The binder covered a surface of the MPN domain-containing protein from Thermoprotei that was formed mostly by helices and loops, with aromatic and aliphatic side chains lying among charged ones. The binder itself was a 64-residue minibinder that met this surface with two helices and adjoining loops. Every structure and binding outcome described here was computed, and none came from an experiment.

Target sequence: MELGVSVQPYEKIYLLRIPRHVLEEMLKHARREYPIEACGVLLGSVKGGVGTALKAVPLKNLLASSRAFWFDVREWMRVIINSRKEGLEYIGLYHTHARDEPLPSLSDRHRMLEAPGEVWLILAVRPGQEPRMAAYRIDDYGSSIMRVPVEVFDYSKR

Starting binder sequence: GVKMSKEQMKKFAELIEKFNKQNDKILEEHRKSGDPEDPIVLKKMVKLFRKIKYELSIVMNSNV

Predicted starting complex, target first:
């Protein structure tokens, strides 16, 4: 029981879709916190292995660090509970890197493996540079990190 | 969306209170360490997160 995933979307996510306005809100959050890592929760819908991140909810980075993040788990829990009132499903977490690459650090990798079940979106945001992003999850066996393809879309172009 | 019962809402509030002291203790340890990436403290934070996820899932999966 302790080795399994406890809170997760009803289906595993193999594709993450993000409306452009949600991406822009996360980028604004990253820029406001720069060079401190920003973090937050992705909420939306999960169907047929596709997670659509309809809302991003910022969380405070308690470490106040440019190289690491973590959040108050009580605030995370309140976000999850409130998401039920809004009819939104928990998809996962986002956080930002003040460096060029959206690659998980050793610390990020350790945390993903210790608490599997959600998608981890990493945004690499530096002033004056195009943002980069990548998403990850733990494989079906709980043993390794795999990429999750990310698609950004605009409601007007459906 | 899953509609929440009055009983589920009460259980959620109890979960928040249950973990308050454990969470505060870990945050105090983080403050005392002086290292934002202290691996011992971060491991405790992730373990608490895993435990909370498990307990939250039980309440979320209960019938209304």

At the outset, binder helix 1 ran along target residues D72, R74, M77, R78 and I81. Helix 2 lay across target W70, V73 and W76 and reached E114, A115 and E118, while the N-terminal loop rested on target R84 and K85. Each round compared a variant with the parent sequence, meaning the best design up to that point. All mutations were in the binder.

## Round 1: Y54T and S57E

The helix 2 mutations Y54T and S57E gave a variant predicted to bind more weakly than the parent sequence. Position 54 had no consistent target contact with either side chain. Glutamate at 57 kept the serine's contact with target S6 and added V7, but binder K53 lost its hydrogen bond to the target A115 backbone, and L56 left target I81. These losses may have outweighed the gain, although neither mutation was tested alone.

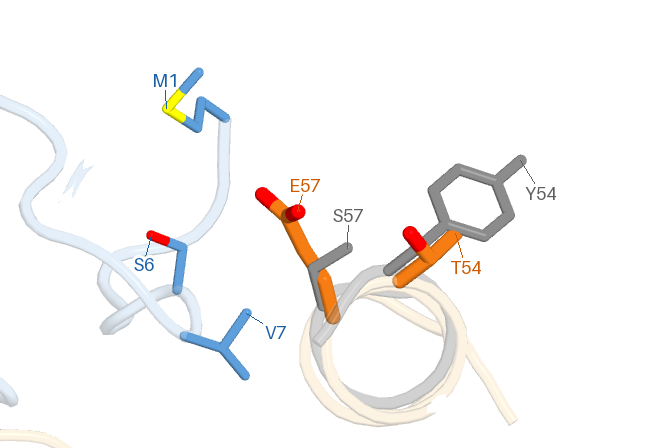
S57E and Y54T with target M1, S6 and V7, showing old side chains in gray, new ones in orange and target residues in blue. These views use one predicted model apiece and draw its polar contacts as dashes; the text counts only contacts that most of the models share.

## Round 2: R50W

With R50W in helix 2, the design was predicted to bind more weakly. The arginine had only grazed target E114, and tryptophan did little more at E114 and A115. Binder V2 and M4 also lost their contacts around target R84 and K85. The large ring apparently found nowhere to settle, while removing a positive charge near an acidic residue.

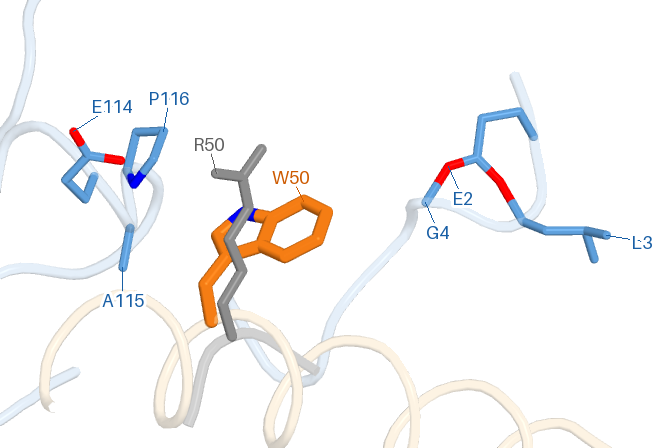
R50W with target E2, L3, G4, E114, A115 and P116.

## Round 3: L27I and I52L

Combining L27I in helix 1 with I52L in helix 2 led to weaker predicted binding. Isoleucine at 27 sat more firmly against target L62, and leucine at 52 added target W76 to V73 and M77. Although binder V46 lost target W70, the contacts mostly grew and did not readily explain the result.

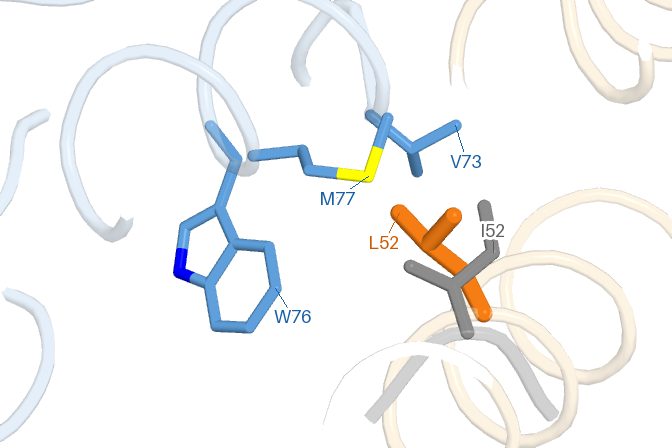
I52L with target V73, W76 and M77.

## Round 4: N23R

The helix 1 variant N23R was predicted to bind far more weakly. The asparagine had hydrogen-bonded to target D72 and rested against R74, whereas the arginine variant could not be placed reliably on the target. A long, positive side chain may have been hard to accommodate beside target R74, but there were no dependable new contacts to confirm this.

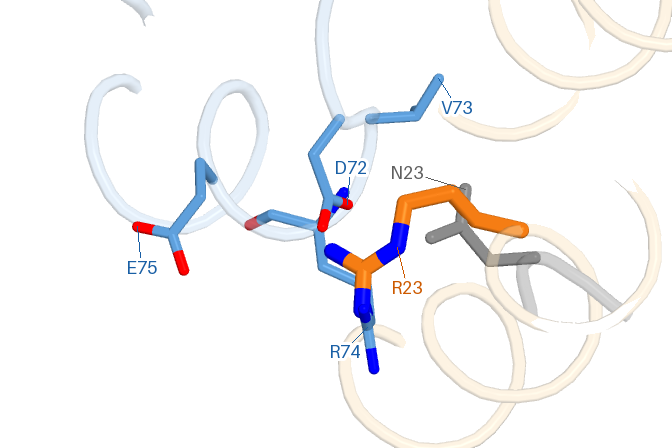
N23R laid onto the parent's pose, with target D72, V73, R74 and E75.

## Round 5: M9E and L42M

A variant carrying M9E in helix 1 and L42M in helix 2 was predicted to bind more tightly and became the parent sequence. Position 9 made no lasting target contact before or after. Methionine at 42 kept target L63 and also reached W70, plausibly because its longer, flexible chain could fit against the ring. Binder R50 gained a hydrogen bond to the target E114 backbone. The contributions of the two mutations were not separated.

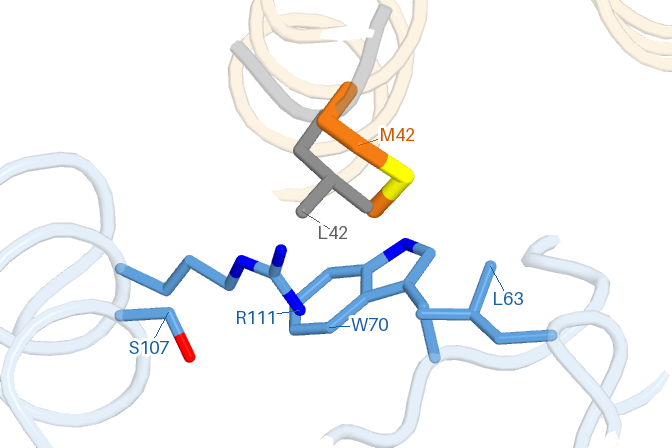
L42M with target L63, W70, S107 and R111.

## Round 6: P36A

P36A, in the loop between the binder helices, weakened predicted binding. Proline and alanine both merely brushed target L63, but binder I16 lost target I81, and K53 lost its hydrogen bond to the target P116 backbone. Since proline restricts backbone motion, it may have helped to hold the helices in position.

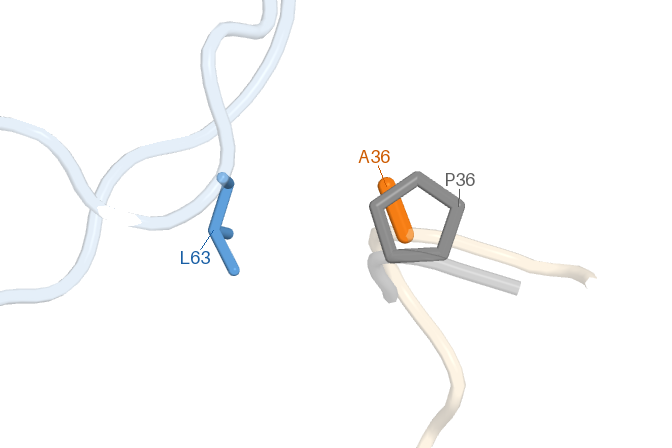
P36A with target L63.

## Round 7: M45F

The binder was predicted to bind more weakly with M45F in helix 2. Phenylalanine retained the methionine's contact with target W70 and added L63, while neighbouring binder V46 lost W70. In this background, the rigid ring may have displaced existing packing as it made its own.

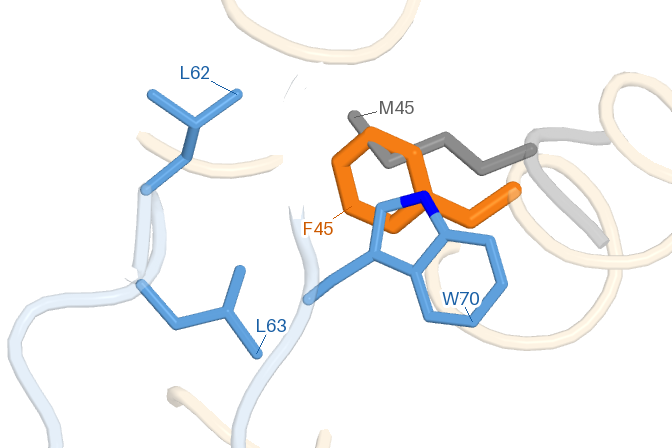
M45F with target L62, L63 and W70.

## Round 8: M42G

M42G produced a design predicted to bind far more weakly. The methionine had lain against target L63 and W70, and glycine, lacking a side chain, held neither. Binder F49 also lost target E118, and K53 its bond to the target P116 backbone. Uncovering the hydrophobic patch was a likely cause, perhaps compounded by greater flexibility in helix 2.

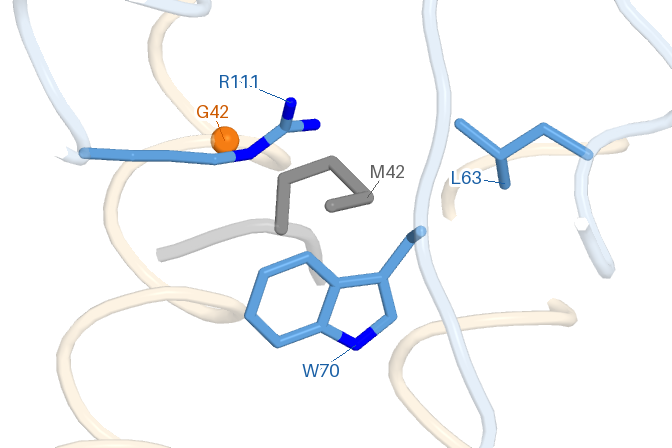
M42G with target L63, W70 and R111.

## Round 9: N20G

With N20G in helix 1, the binder was predicted to bind more tightly, and the mutation was carried forward. The asparagine's hydrogen bond to target R74 disappeared, leaving glycine only lightly touching V73 and R74. Binder F12 gained target M77 and R78, although M4 and I16 lost some contacts. Removing the side chain may have let the helix sit more favorably against the target, repaying the lost bond.

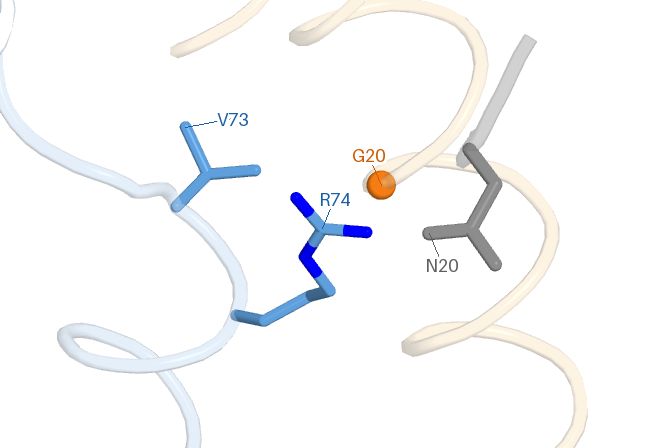
N20G with target V73 and R74, the earlier binder laid onto the new pose.

## Round 10: F49W

F49W in helix 2 left predicted binding about the same and was not retained. Phenylalanine already sat among target W70, F71, W76 and L93. Tryptophan kept these and extended to A115, E118 and W120. This largely aromatic site seemed to have room for a bigger ring without rewarding it.

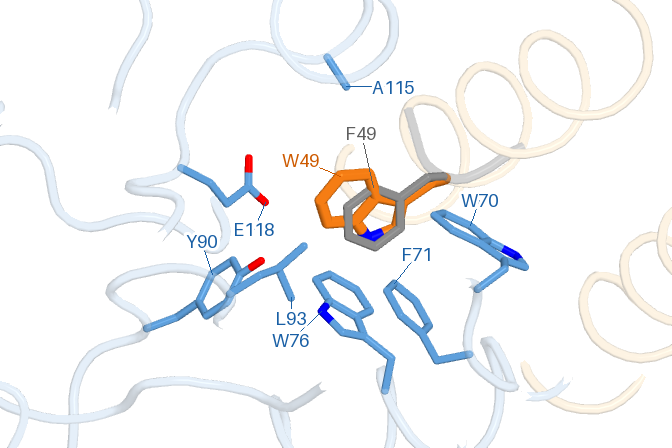
F49W with target W70, F71, W76, Y90, L93, A115 and E118.

## Round 11: N61H

The N61H variant was predicted to bind about as tightly as the parent sequence, which stayed in place. Near the end of helix 2, asparagine had skimmed target V5 and S6. Histidine leaned on V5 and hydrogen-bonded to its backbone. At the edge of the interface, such a bond may have been worth little more than the bonds to water it replaced.

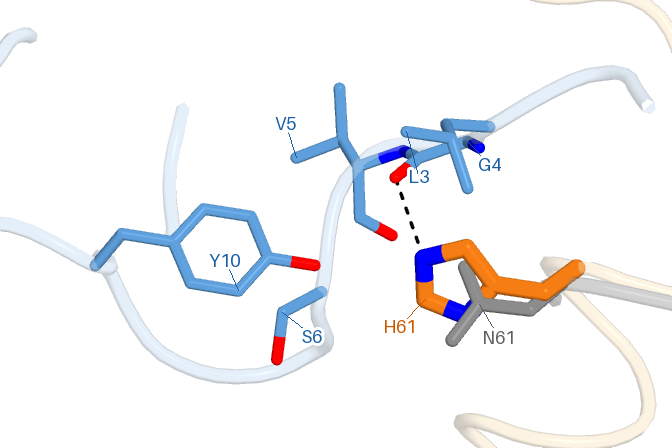
N61H with target L3, G4, V5, S6 and Y10.

## Round 12: M4L, M45E and L48F

Together, M4L in the N-terminal loop and M45E and L48F in helix 2 weakened predicted binding. Position 4 stayed on target I81, and phenylalanine at 48 gained packing against target W70 and V73. Glutamate at 45 formed a salt bridge with target R111 but gave up L63 and placed a charge against W70. Partly burying that charge could have been costly, though no single mutation could be blamed.

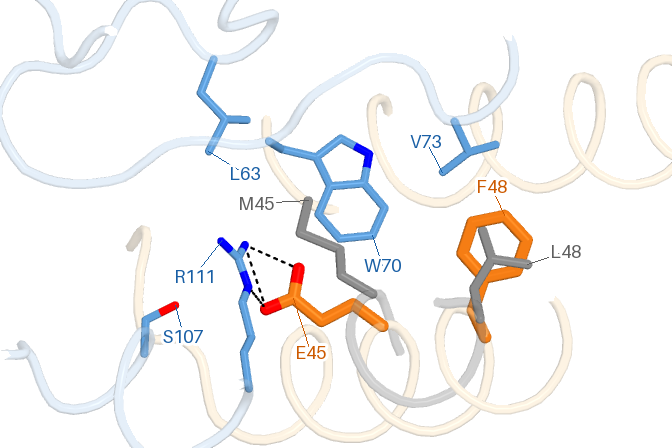
M45E and L48F with target L63, W70, V73, S107 and R111.

## Round 13: M4Y, L27F and M45F

The combination of M4Y, L27F and M45F was predicted to bind more tightly and replaced the parent sequence. Tyrosine at 4 kept target I81, hydrogen-bonded to its backbone and reached K85, which also formed a salt bridge with binder E9. Where leucine at 27 had met only target L62, phenylalanine spanned L62, L63, W70 and F71. Position 45 still touched target L63 and W70.

Fuller coverage of this hydrophobic loop plausibly helped. M45F alone had been unfavorable in round 7, so either its effect depended on the surrounding sequence or the other mutations outweighed it.

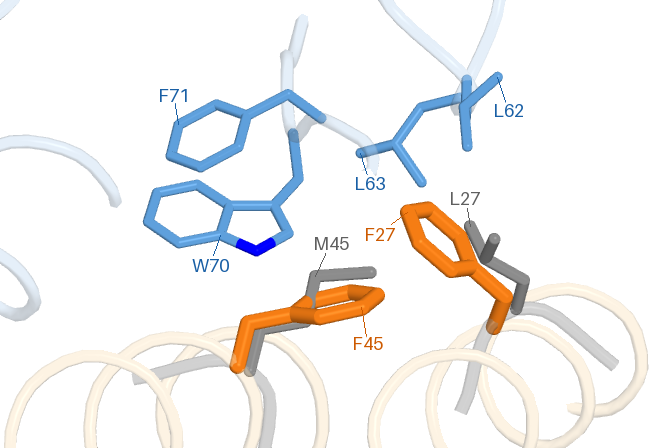
L27F and M45F with target L62, L63, W70 and F71.

## Round 14: K47E and F49Y

Predicted binding was essentially unchanged by K47E and F49Y in helix 2, and neither was kept. Tyrosine at 49 lost target L93 but held the aromatic contacts and hydrogen-bonded to target Y90 and E118. At 47, a lysine resting on target E114 became a glutamate close to that same negative charge. Attraction and repulsion may have cancelled, or both may have been small.

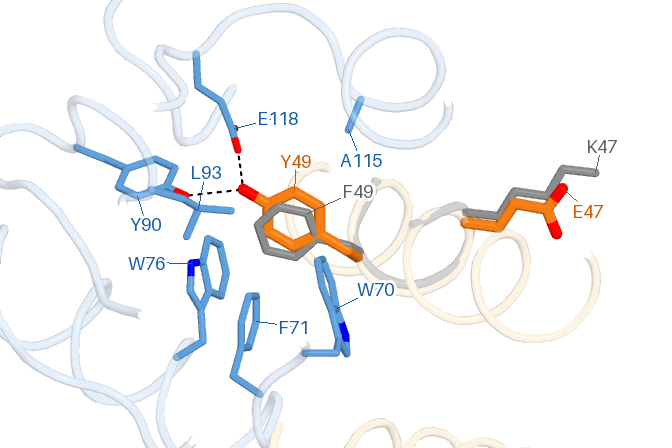
F49Y and K47E with target W70, F71, W76, Y90, L93, A115 and E118.

## Round 15: D24Y and K53H

A design with D24Y in helix 1 and K53H in helix 2 was predicted to bind more weakly. Two salt bridges vanished, from D24 to target R74 and from K53 to target E118. The tyrosine found no stable partner, while histidine kept target W76, touched V7 and hydrogen-bonded to Q8. These contacts apparently did not make up for the charge pairs, whose separate importance remained unknown.

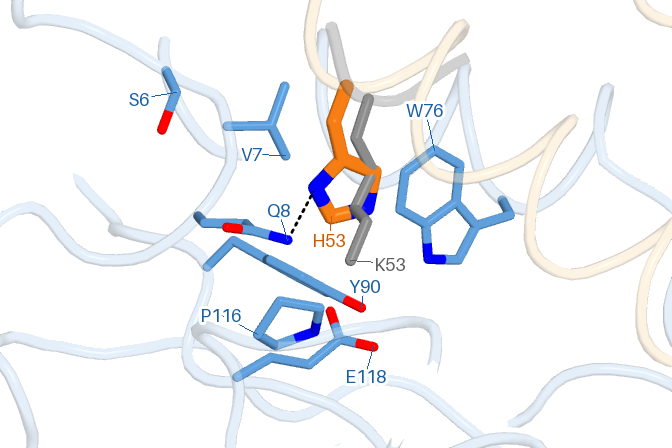
K53H with target V7, Q8, W76 and E118.

## Round 16: V2S and R50K

V2S in the N-terminal loop and R50K in helix 2 made little difference to predicted binding and were set aside. Serine at 2 traded packing and a backbone hydrogen bond with target R84 for contact with K85. Lysine at 50 lost the arginine's salt bridge and hydrogen bond to target E114. Those interactions may have been dispensable, although lysine, unlike the earlier tryptophan, preserved the positive charge.

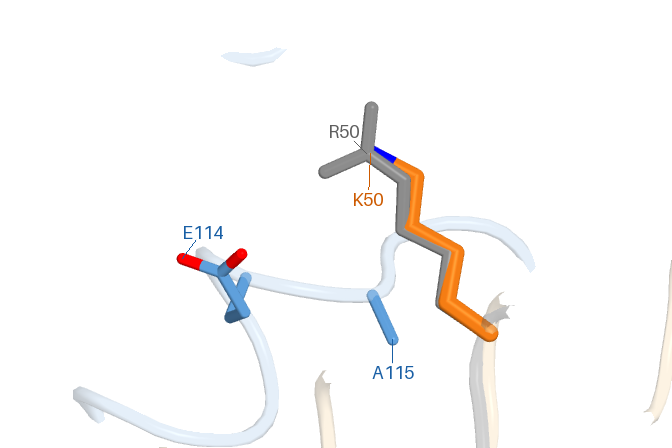
R50K with target E114 and A115.

## Round 17: F12M

The helix 1 variant F12M was predicted to bind much like the parent sequence and was not adopted. Both side chains rested on target I81, suggesting that either hydrophobic group could serve. Elsewhere, binder K53 gained target V7, while E9 lost its salt bridge to target K85 and L56 lost target W76.

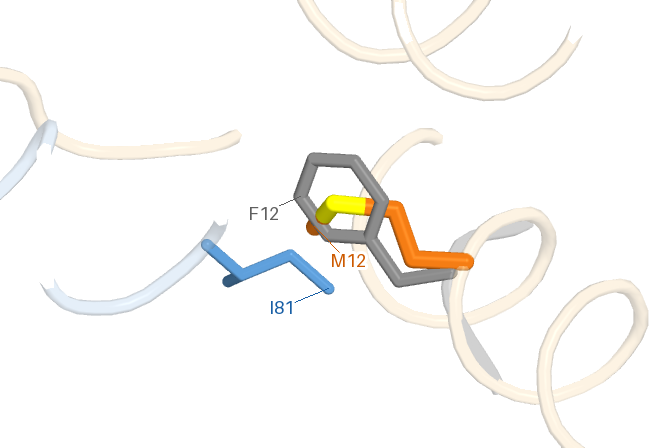
F12M with target I81.

## Round 18: E9Q, L15R and K43L

With E9Q and L15R in helix 1 and K43L in helix 2, predicted binding stayed level, and the parent sequence was retained. Glutamine at 9 gave up the salt bridge to target K85, and position 15 remained at the fringe of target M77. Leucine at 43 kept target E114 and added H110. Modest gains and losses may have balanced.

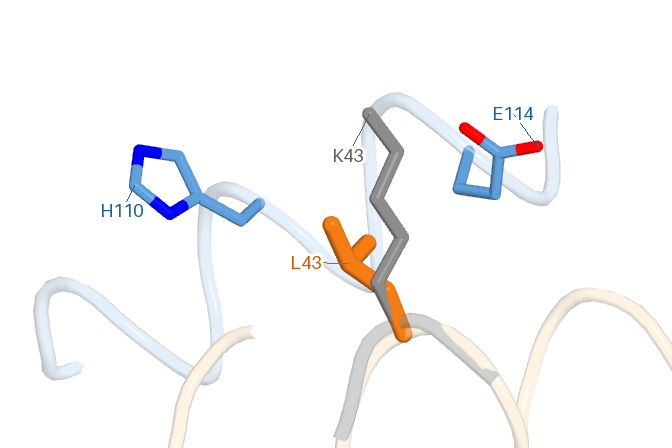
K43L with target H110 and E114.

## Round 19: Y4W, F19E and K21E

The loop mutation Y4W, with F19E and K21E in helix 1, gave about the same predicted binding, and none was carried forward. Tryptophan preserved the tyrosine's contacts, including the hydrogen bond to the target I81 backbone, and added R84. Glutamate at 19 loosened the contact with target M77, and position 21 stayed marginal to target R74. Either aromatic hydrogen-bond donor seemed able to fill position 4.

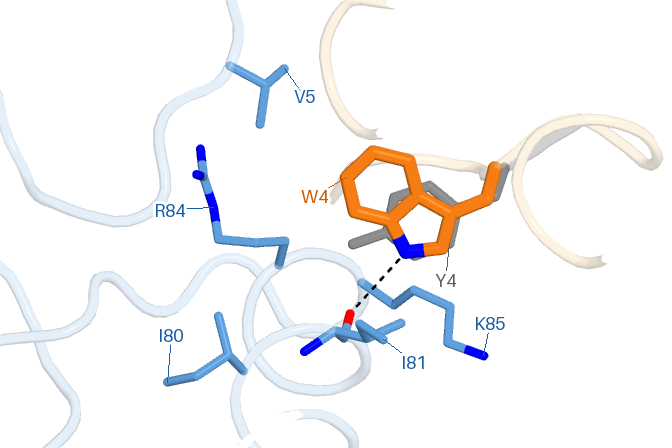
Y4W with target V5, I80, I81, R84 and K85.

## The resulting design and what the predictions favored

The best design was that of round 13, which carried M4Y, M9E, N20G, L27F, L42M and M45F. It was predicted to bind far more tightly than the starting binder, with a confidently modelled interface.

Final binder sequence: GVKYSKEQEKKFAELIEKFGKQNDKIFEEHRKSGDPEDPIVMKKFVKLFRKIKYELSIVMNSNV

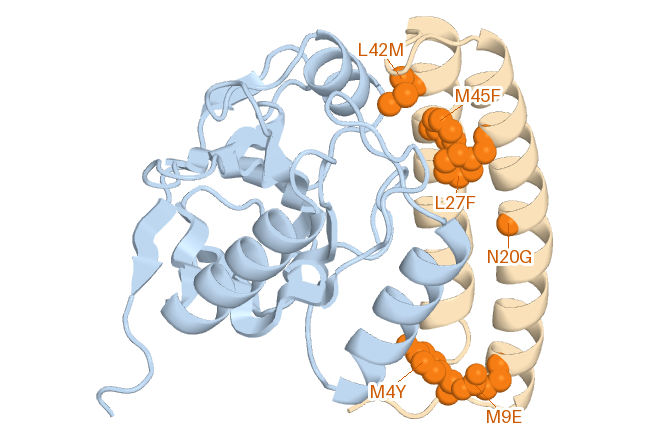
The whole final complex, with the target in pale blue, the binder in pale orange and side chains that differ from the start as orange spheres.

The predictions favored broad hydrophobic coverage of target L62, L63, W70 and F71, supplied by binder F27, M42, F45 and V46, although F45 was favorable only as part of a combination. An aromatic residue at binder position 49 occupied the site by target W76, where larger rings than phenylalanine brought no evident gain. Binder F12, I16, I52, L56 and M60 continued the nonpolar surface along target M77, I80 and I81, and an aromatic hydrogen-bond donor suited position 4.

Beside target R74, the favored binder residues were compact: glycine at 20, asparagine at 23 and aspartate at 24. Positive side chains at 50 and 53 complemented target E114 and E118, and proline was preferred to alanine at 36.

The predictions argued most strongly against arginine at 23 and glycine at 42. They also disfavored tryptophan at 50 and the combinations that put glutamate at 45 or removed the salt bridges at 24 and 53. Extra contacts did not by themselves ensure tighter predicted binding, which appeared to depend on adding packing while preserving the fit of both helices.